Designing a minibinder for a Bacillota thioredoxin family protein

The target is a thioredoxin family protein from Bacillota: MNLFNKKKETSKNDGSEASCLPKIGGQGTGGSVRIKILGSGCAKCHALEKSVRAALEELHLEAAIDDVTDFSQIAAYGVMTTPALVVDNVVVSYGKVLKTEEAKGLIAAARKKSE

The starting binder is: SSSSSSALQIRMKRVAVETFERLKRKYEREGGSPREFLKESFREYARRMGVDEDYENSDNMKMVEGMSEKELREQIRMLSDIFKELRKELEALQ

Structure prediction before any mutation:
């Protein structure tokens, strides 16, 4: 049973989010963000995730970060080159690894547009 | 909730659907392999989107090379379903 979905489940503390859990600290405003990193688990995908985590820390944002490795799910975004970054269901980068400053700009801009 | 597809994302979906469907018809017509069809789809999409394919091709090619033909055909079936839905979305925008 070998589909594209070799999921690496990060152990979720139930107090962390990956779904529509109400958060005490971000309720009702854009204080939280949903990030997806699309890719087959390549080295560039890991580098992108590091940049995104650093960017989120500098922006002081709480985020649910999902690593999406199932290619059918990736293709549903219209993406066939990885790594790609999705912020609140909007693809903001594809086929390249972002530096922390680039990721900051893209995350901030995407949140502004979703408002 | 609402569909917030940007102009970029619409273009990405259009390129993906057009590339996949064109190459699928080509490989069905010419008797090519599912493995070669998927590999060509990745390369052509990257080319049309202006992306350096070396890195992504390496990992995606390893994944595709490690799959049996039965697994490849199942992945192509799933992708076909996805791109059929994307085509409907794109047609609604015309």
């Amino acid at each position: 049973m070998n589909l594209f979905n070799k999921k690496k489940e990060t152990s979720k503390n139930d107090g962390s989010e990956a779904s529509c859990l109400p958060k005490i600290g971000g309720q009702g405003t854009g204080g939280s963000v949903r990030i997806k990193i699309l890719g087959s688990g390549c080295a560039k995908c890991h580098a992108l995730e590091k940049s995104v985590r650093a960017a989120l820390e500098e922006l002081h944002l709480e985020a649910a970060i999902d690593d999406v490795t199932d290619f059918s799910q990736i293709a549903a975004y219209g993406v066939m080159t990885t790594p790609a970054l999705v912020v609140d269901n909007v693809v903001v980068s594809y086929g390249k690894v972002l530096k922390t400053e680039e990721a900051k700009g893209l995350i901030a801009a995407a949140r502004k547009k979703s408002e | 909730s609402s569909s917030s597809s940007s102009a970029l994302q619409i273009r990405m979906k259009r390129v993906a659907v057009e590339t996949f469907e064109r190459l699928k018809r080509k490989y069905e017509r010419e008797g090519g392999s599912p493995r070669e069809f998927l590999k060509e789809s990745f390369r052509e999409y990257a080319r049309r989107m202006g992306v350096d394919e070396d890195y992504e091709n390496s990992d995606n090619m390893k994944m595709v090379e490690g799959m049996s033909e039965k697994e490849l055909r199942e992945q192509i079936r799933m992708l076909s379903d996805i791109f059929k839905e994307l085509r409907k979305e794109l047609e609604a925008l015309q």

Every structure and binding effect here is computed, and none is measured.

The first step pairs Q9L with E56F. Binder Gln9, in helix 1, rests against the target's Val91, while Glu56 lies in a loop without steady contact. Do these substitutions weaken binding? Yes, the prediction is far weaker. No reliable pose emerges to show why, so the starting design remains the parent.

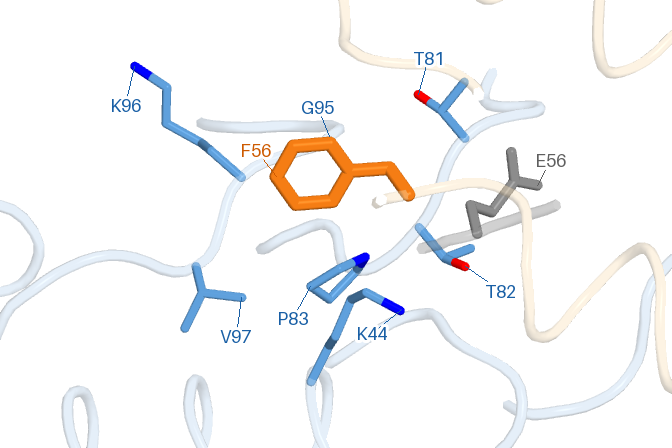
E56F near target Lys44, Thr82 and Gly95, with the old side chain gray, the new one orange and target residues blue. Throughout, dashed lines are the polar contacts of just the one model drawn; some don't hold up in repeat predictions, and the text doesn't count them.

Next come K13E, S41T and E56M. Binder Lys13 meets the target's Tyr77 and Gly78, Ser41 grazes its Met80, and Glu56 is free. Might this variant bind more poorly? Yes, much poorer binding is expected, with no trustworthy pose. Both failed steps make binder position 56 hydrophobic, though neither isolates that change.

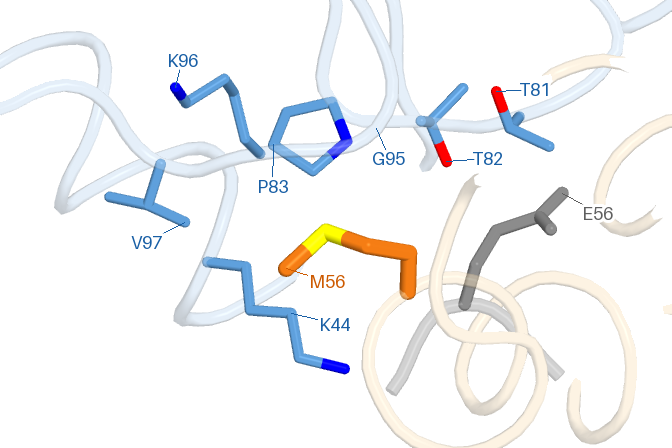
E56M near target Lys44, Thr82 and Gly95.

Binder Phe42, in helix 2, touches the target's Phe71 and Met80; Asp59, in helix 3, its Cys42; and Leu79, in helix 4, its Phe71. Is there any benefit from F42W, D59W and L79H? None; they are a predicted liability. Binder Trp42 and His79 keep the old partners, while Trp59 spreads from the target's Gly39 to Thr82 and hydrogen-bonds to its Ser40 backbone. Broader contact need not mean better fit: perhaps the tryptophans crowd, or histidine is too polar here.

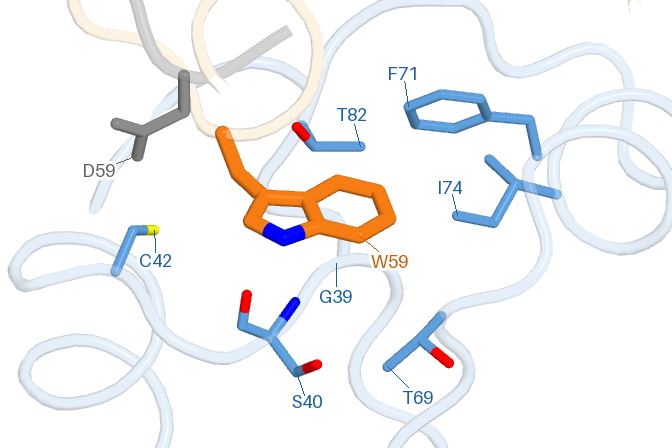
D59W among target Ser40, Cys42, Phe71 and Thr82.

Neither binder Met61, in helix 3, nor Leu93, in helix 4, steadily touches the target. Will it be bound less tightly after M61G and L93A? No, more tightly, by prediction, and this becomes the parent. Both positions stay off the interface, but binder Gln9 gains a hydrogen bond to the target's Val91 backbone, and Asn60 reaches its Phe71. The effect is presumably indirect, perhaps through how the helices settle.

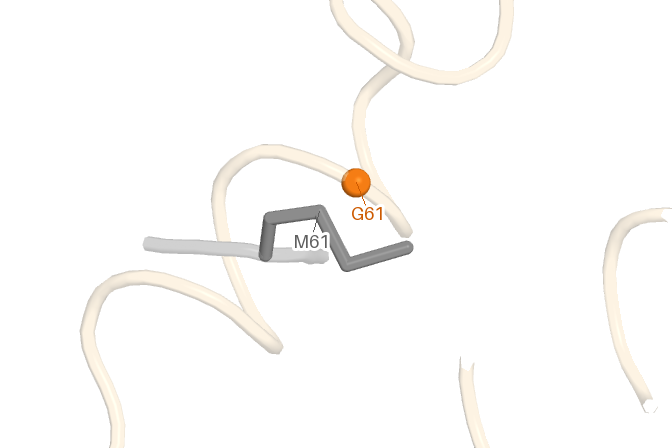
M61G, with no target residue close enough to draw.

Binder Met12, in helix 1, lies against the target's Val91 and Tyr94, and the loop residue Val51 against its Thr81, Tyr94 and Gly95. Do M12V and V51S make a weaker binder? Yes, far weaker in the model. Binder Val12 touches only the target's Gly78, and Ser51 trades its nonpolar contacts for a hydrogen bond to the Gly95 backbone. Uncovering the target's Tyr94 from both sides is the likely cost.

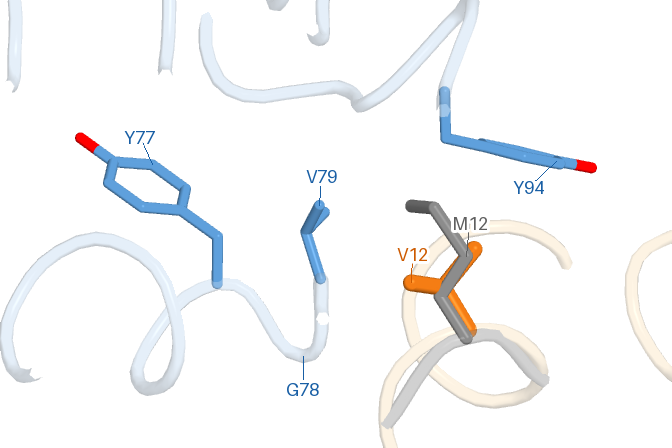
M12V near target Gly78 and Tyr94, with the old binder overlaid on the new pose.

Now take A16Q, M78F and F83W. Binder Ala16 faces the target's Gly78 and Met80; in helix 4, Met78 meets its Ser72, and Phe83 its Ala75 and Met80. Should we expect poorer binding? Yes, much poorer. Binder Gln16 hydrogen-bonds to the target's Ala75 and Gly78 backbone, but Phe78 only brushes Ser72, and Trp83 loses steady contact. This close-fitting surface may lack room for all three enlargements.

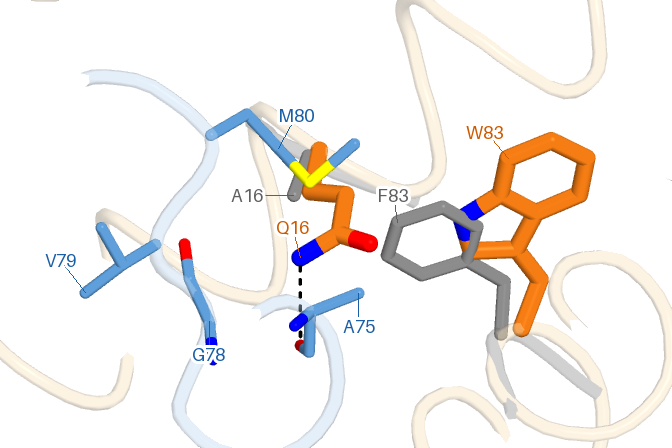
A16Q and F83W near target Ala75, Gly78 and Met80, with the old binder overlaid on the new pose.

Binder Phe42 and Val51 still hold their nonpolar patches, and Gln75, in helix 4, touches the target's Phe71. Is anything gained from F42K, V51H and Q75E? No, they are a large predicted liability. Binder Lys42 leaves the target's Phe71 and bonds to its Met80 backbone; His51 bonds to its Tyr94 backbone but leaves Thr81 and Gly95; Glu75 stays at Phe71. The hydrogen bonds probably cannot repay lost packing and new charges beside a nonpolar ring.

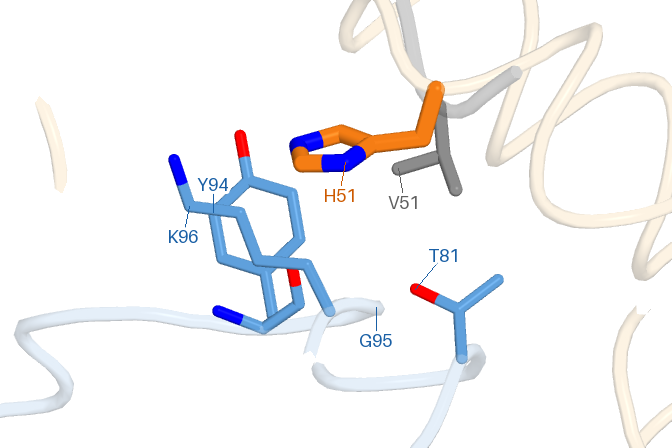
V51H beside target Thr81, Tyr94, Gly95 and Lys96.

Consider M12R, Q75M and I82V. Binder Met12 contacts the target's Val91 and Tyr94, Gln75 its Phe71, and Ile82, in helix 4, its Ser72, Ala75 and Ala76. Will the grip loosen? No, it is predicted to tighten, and this is the new parent. Binder Arg12 keeps the old partners, adds the target's Gly78 and hydrogen-bonds to its Tyr77 backbone. Binder Met75 and Val82 retain their contacts, and Asn60 now bonds to the target's Thr82 backbone. Arginine offers a long nonpolar stem with a polar tip, and methionine plausibly suits an aromatic neighbor, but no substitution can claim the credit alone.

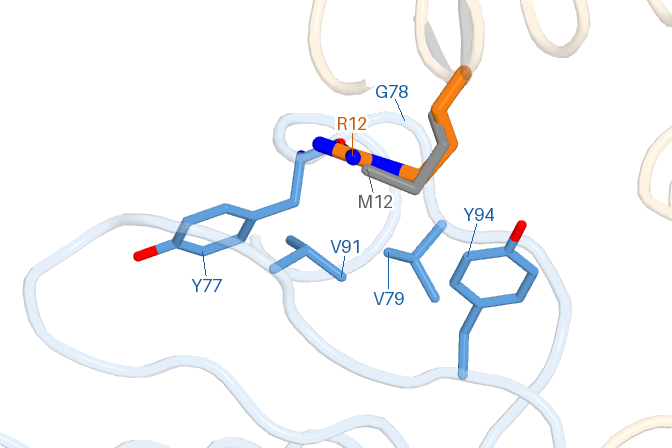
M12R among target Tyr77, Gly78, Val91 and Tyr94.

Binder Asn57, in a loop, hydrogen-bonds through its backbone to the target's Lys44, while Glu65, in helix 3, is free. Do N57K and E65N weaken the binder? No, predicted binding is about unchanged, and the parent stays. Binder Lys57 only grazes the target's Lys44, and Glu53 loses its salt bridge there, suggesting that these links contribute little.

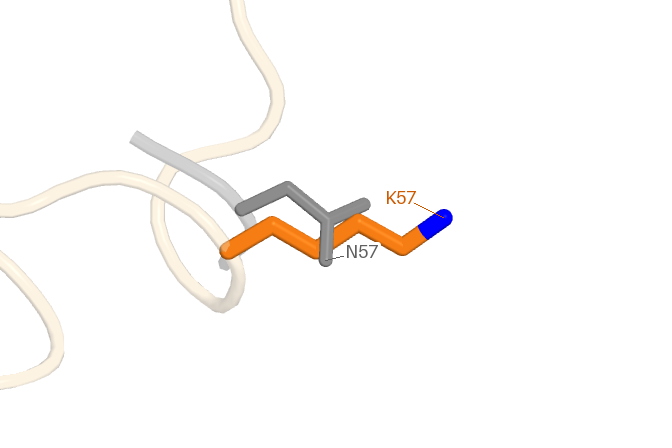
N57K, with no target residue near enough to show.

In the parent, binder Asp59 hydrogen-bonds to the target's Ser40 and Thr82 and touches its Cys42, while Ala46, in helix 2, skims its Thr81. Might A46L with D59N bind more poorly? Yes, poorer binding is expected. Binder Leu46 settles against the target's Thr81, but Asn59 loses the Ser40 bonds, and Asn60 its bonds to Thr82. A carboxylate, accepting hydrogen bonds at both oxygens, may organize this network better than an amide.

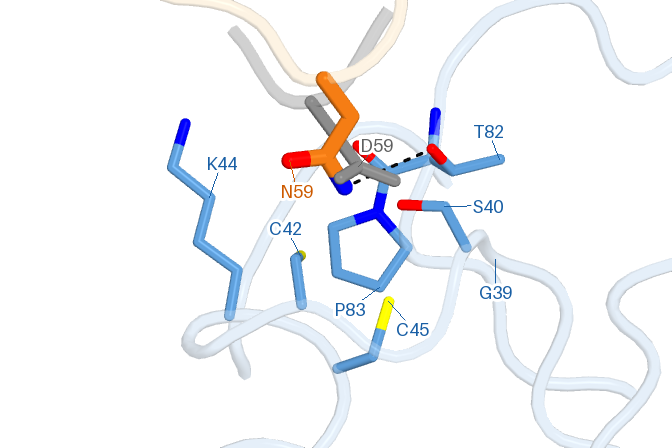
D59N near target Ser40, Cys42 and Thr82.

Does D59N bring any benefit alongside S41G and V51T, where binder Ser41 grazes the target's Met80 and Val51 covers its Thr81, Tyr94 and Gly95? None; the predicted loss is large. Binder Gly41 makes no steady contact, Thr51 lets go of the target's Thr81, and Asn59 keeps only its Cys42. Weakened polar and nonpolar contacts may add up, and glycine can also loosen a helix.

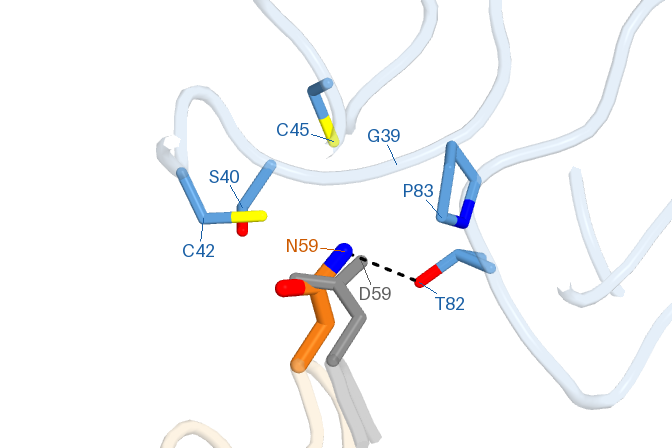
D59N beside target Ser40, Cys42, Cys45 and Thr82.

Binder Ser3 is free near the chain's start, and Asn57 has its backbone bond to the target's Lys44. Will the target be held less tightly after S3N and N57K? No, about equally tightly in the model, so the parent stands. Binder Asn3 stays free and Lys57 keeps the bond, which needs no particular side chain.

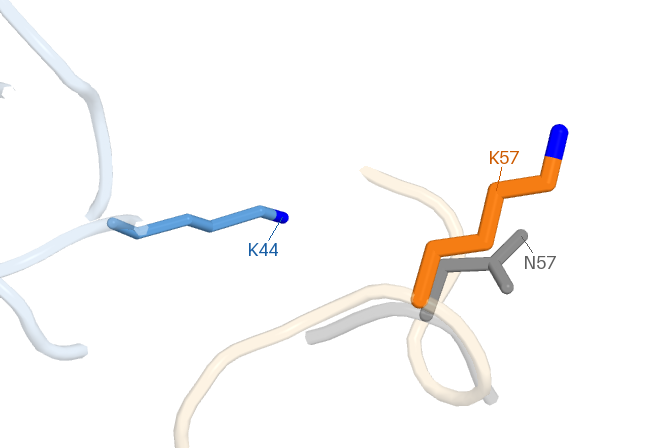
N57K beside target Lys44.

We turn to R12I, T19S and L86I. Binder Arg12 bonds to the target's Tyr77 backbone, Thr19 is free, and Leu86 skims the target's Ala75, Ala76 and Gly78. Is the result a weaker binder? Yes, it is predicted weaker. Binder Ser19 stays free and Ile86 meets the target's Ala76. Binder Ile12 preserves the nonpolar contacts but has no side-chain donor for the target's Tyr77, which may explain part of the loss.

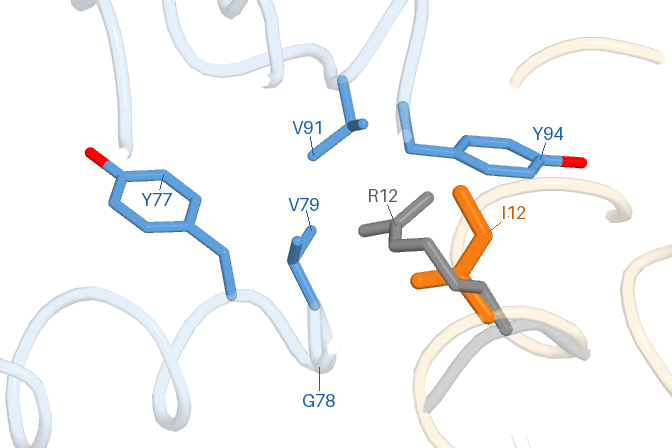
R12I among target Tyr77, Gly78, Val91 and Tyr94.

Binder Glu85 and Lys88, in helix 4, make no steady contact. Might E85R and K88R impair binding? No, it should be similar, and the parent is kept. Neither arginine engages the target, which is probably why even a charge reversal is tolerated.

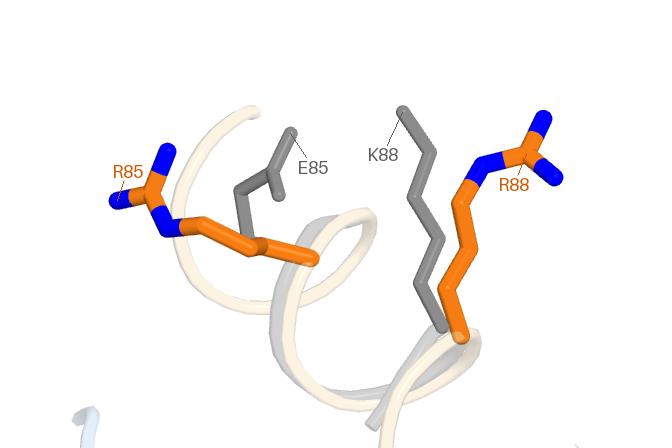
E85R and K88R, with no target residue in range.

Binder Gln9 touches the target's Val90 and bonds to its Val91 backbone, next to Arg12 with its bond to the target's Tyr77. Is there any benefit from Q9N and R12Y? None; a large penalty is predicted. Binder Asn9 bonds to the target's Asn89 and Val91 backbone but leaves Val90. Binder Tyr12 keeps the packing without the Tyr77 bond, and Asn60 loses its bonds to the target's Thr82. A shorter amide and a rigid ring may shift how the whole binder sits.

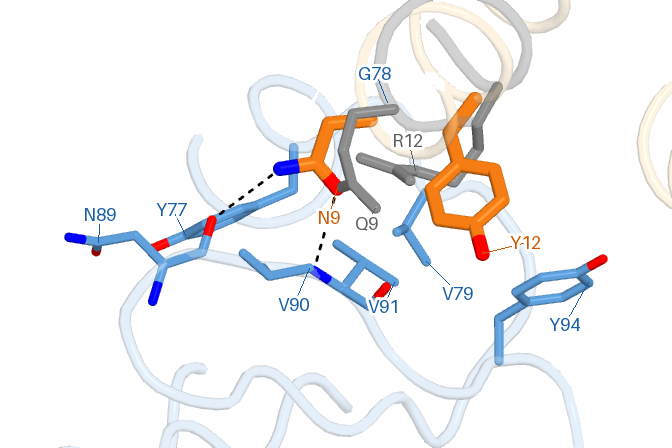
R12Y and Q9N near target Tyr77, Asn89, Val91 and Tyr94.

Binder Phe42 meets the target's Phe71 and Met80, Met49 its Tyr94, and Val82 its Ser72, Ala75 and Ala76. Will binding be looser after F42I, M49K and V82L? Yes, far looser by prediction. With no dependable pose, we can only suspect that disturbing three nonpolar anchors together is too much.

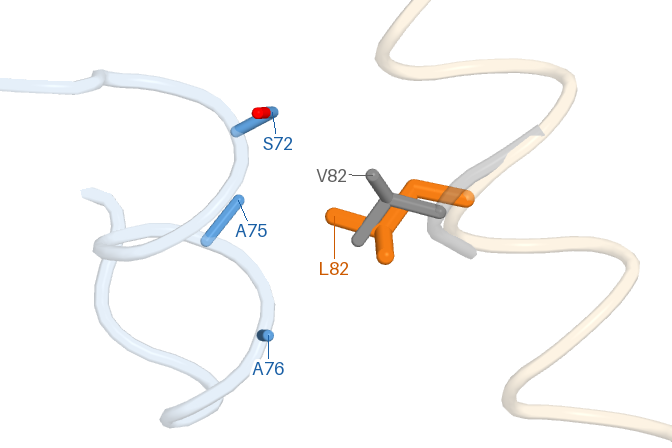
V82L near target Ser72, Ala75 and Ala76.

The best design, with a confidently modelled interface and far better predicted binding than the start, carries M12R, M61G, Q75M, I82V and L93A: SSSSSSALQIRRKRVAVETFERLKRKYEREGGSPREFLKESFREYARRMGVDEDYENSDNGKMVEGMSEKELREMIRMLSDVFKELRKELEAAQ

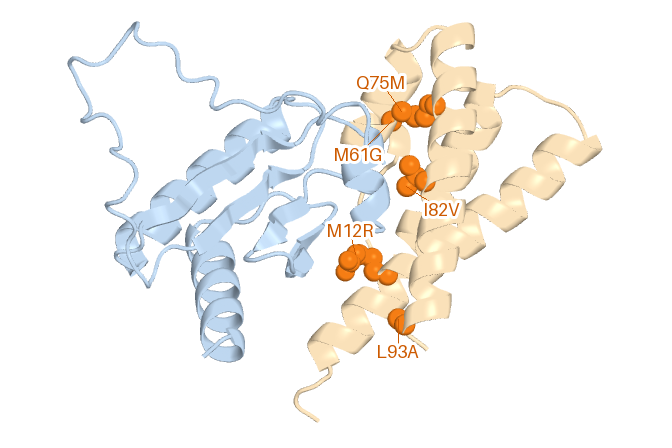
The final complex, with the target pale blue, the binder pale orange and the changed side chains as orange spheres.

What does this target want? The predictions favor nonpolar cover for its Phe71, Ala75 and Met80, supplied by binder Phe42, Met75, Met78, Leu79, Val82 and Phe83, with a small Ala16 facing the target's Gly78. They also favor binder Met49 and Val51 against the target's Tyr94, and a long, flexible side chain at binder position 12, best of all arginine.

The favored polar contacts join binder Gln9, Arg12 and Tyr45 to the target's backbone at Val91, Tyr77 and Gly78, respectively, binder Asp59 to its Ser40 and Thr82, and binder Asn60 to its Thr82. Binder positions 3, 57, 65, 85 and 88 appear tolerant. Although the substitutions all came in groups, the predictions argue against polar residues at binder position 51, replacing Phe42 or Asp59, crowding the target's Ala75 and Met80, and buying a hydrogen bond at the price of good packing.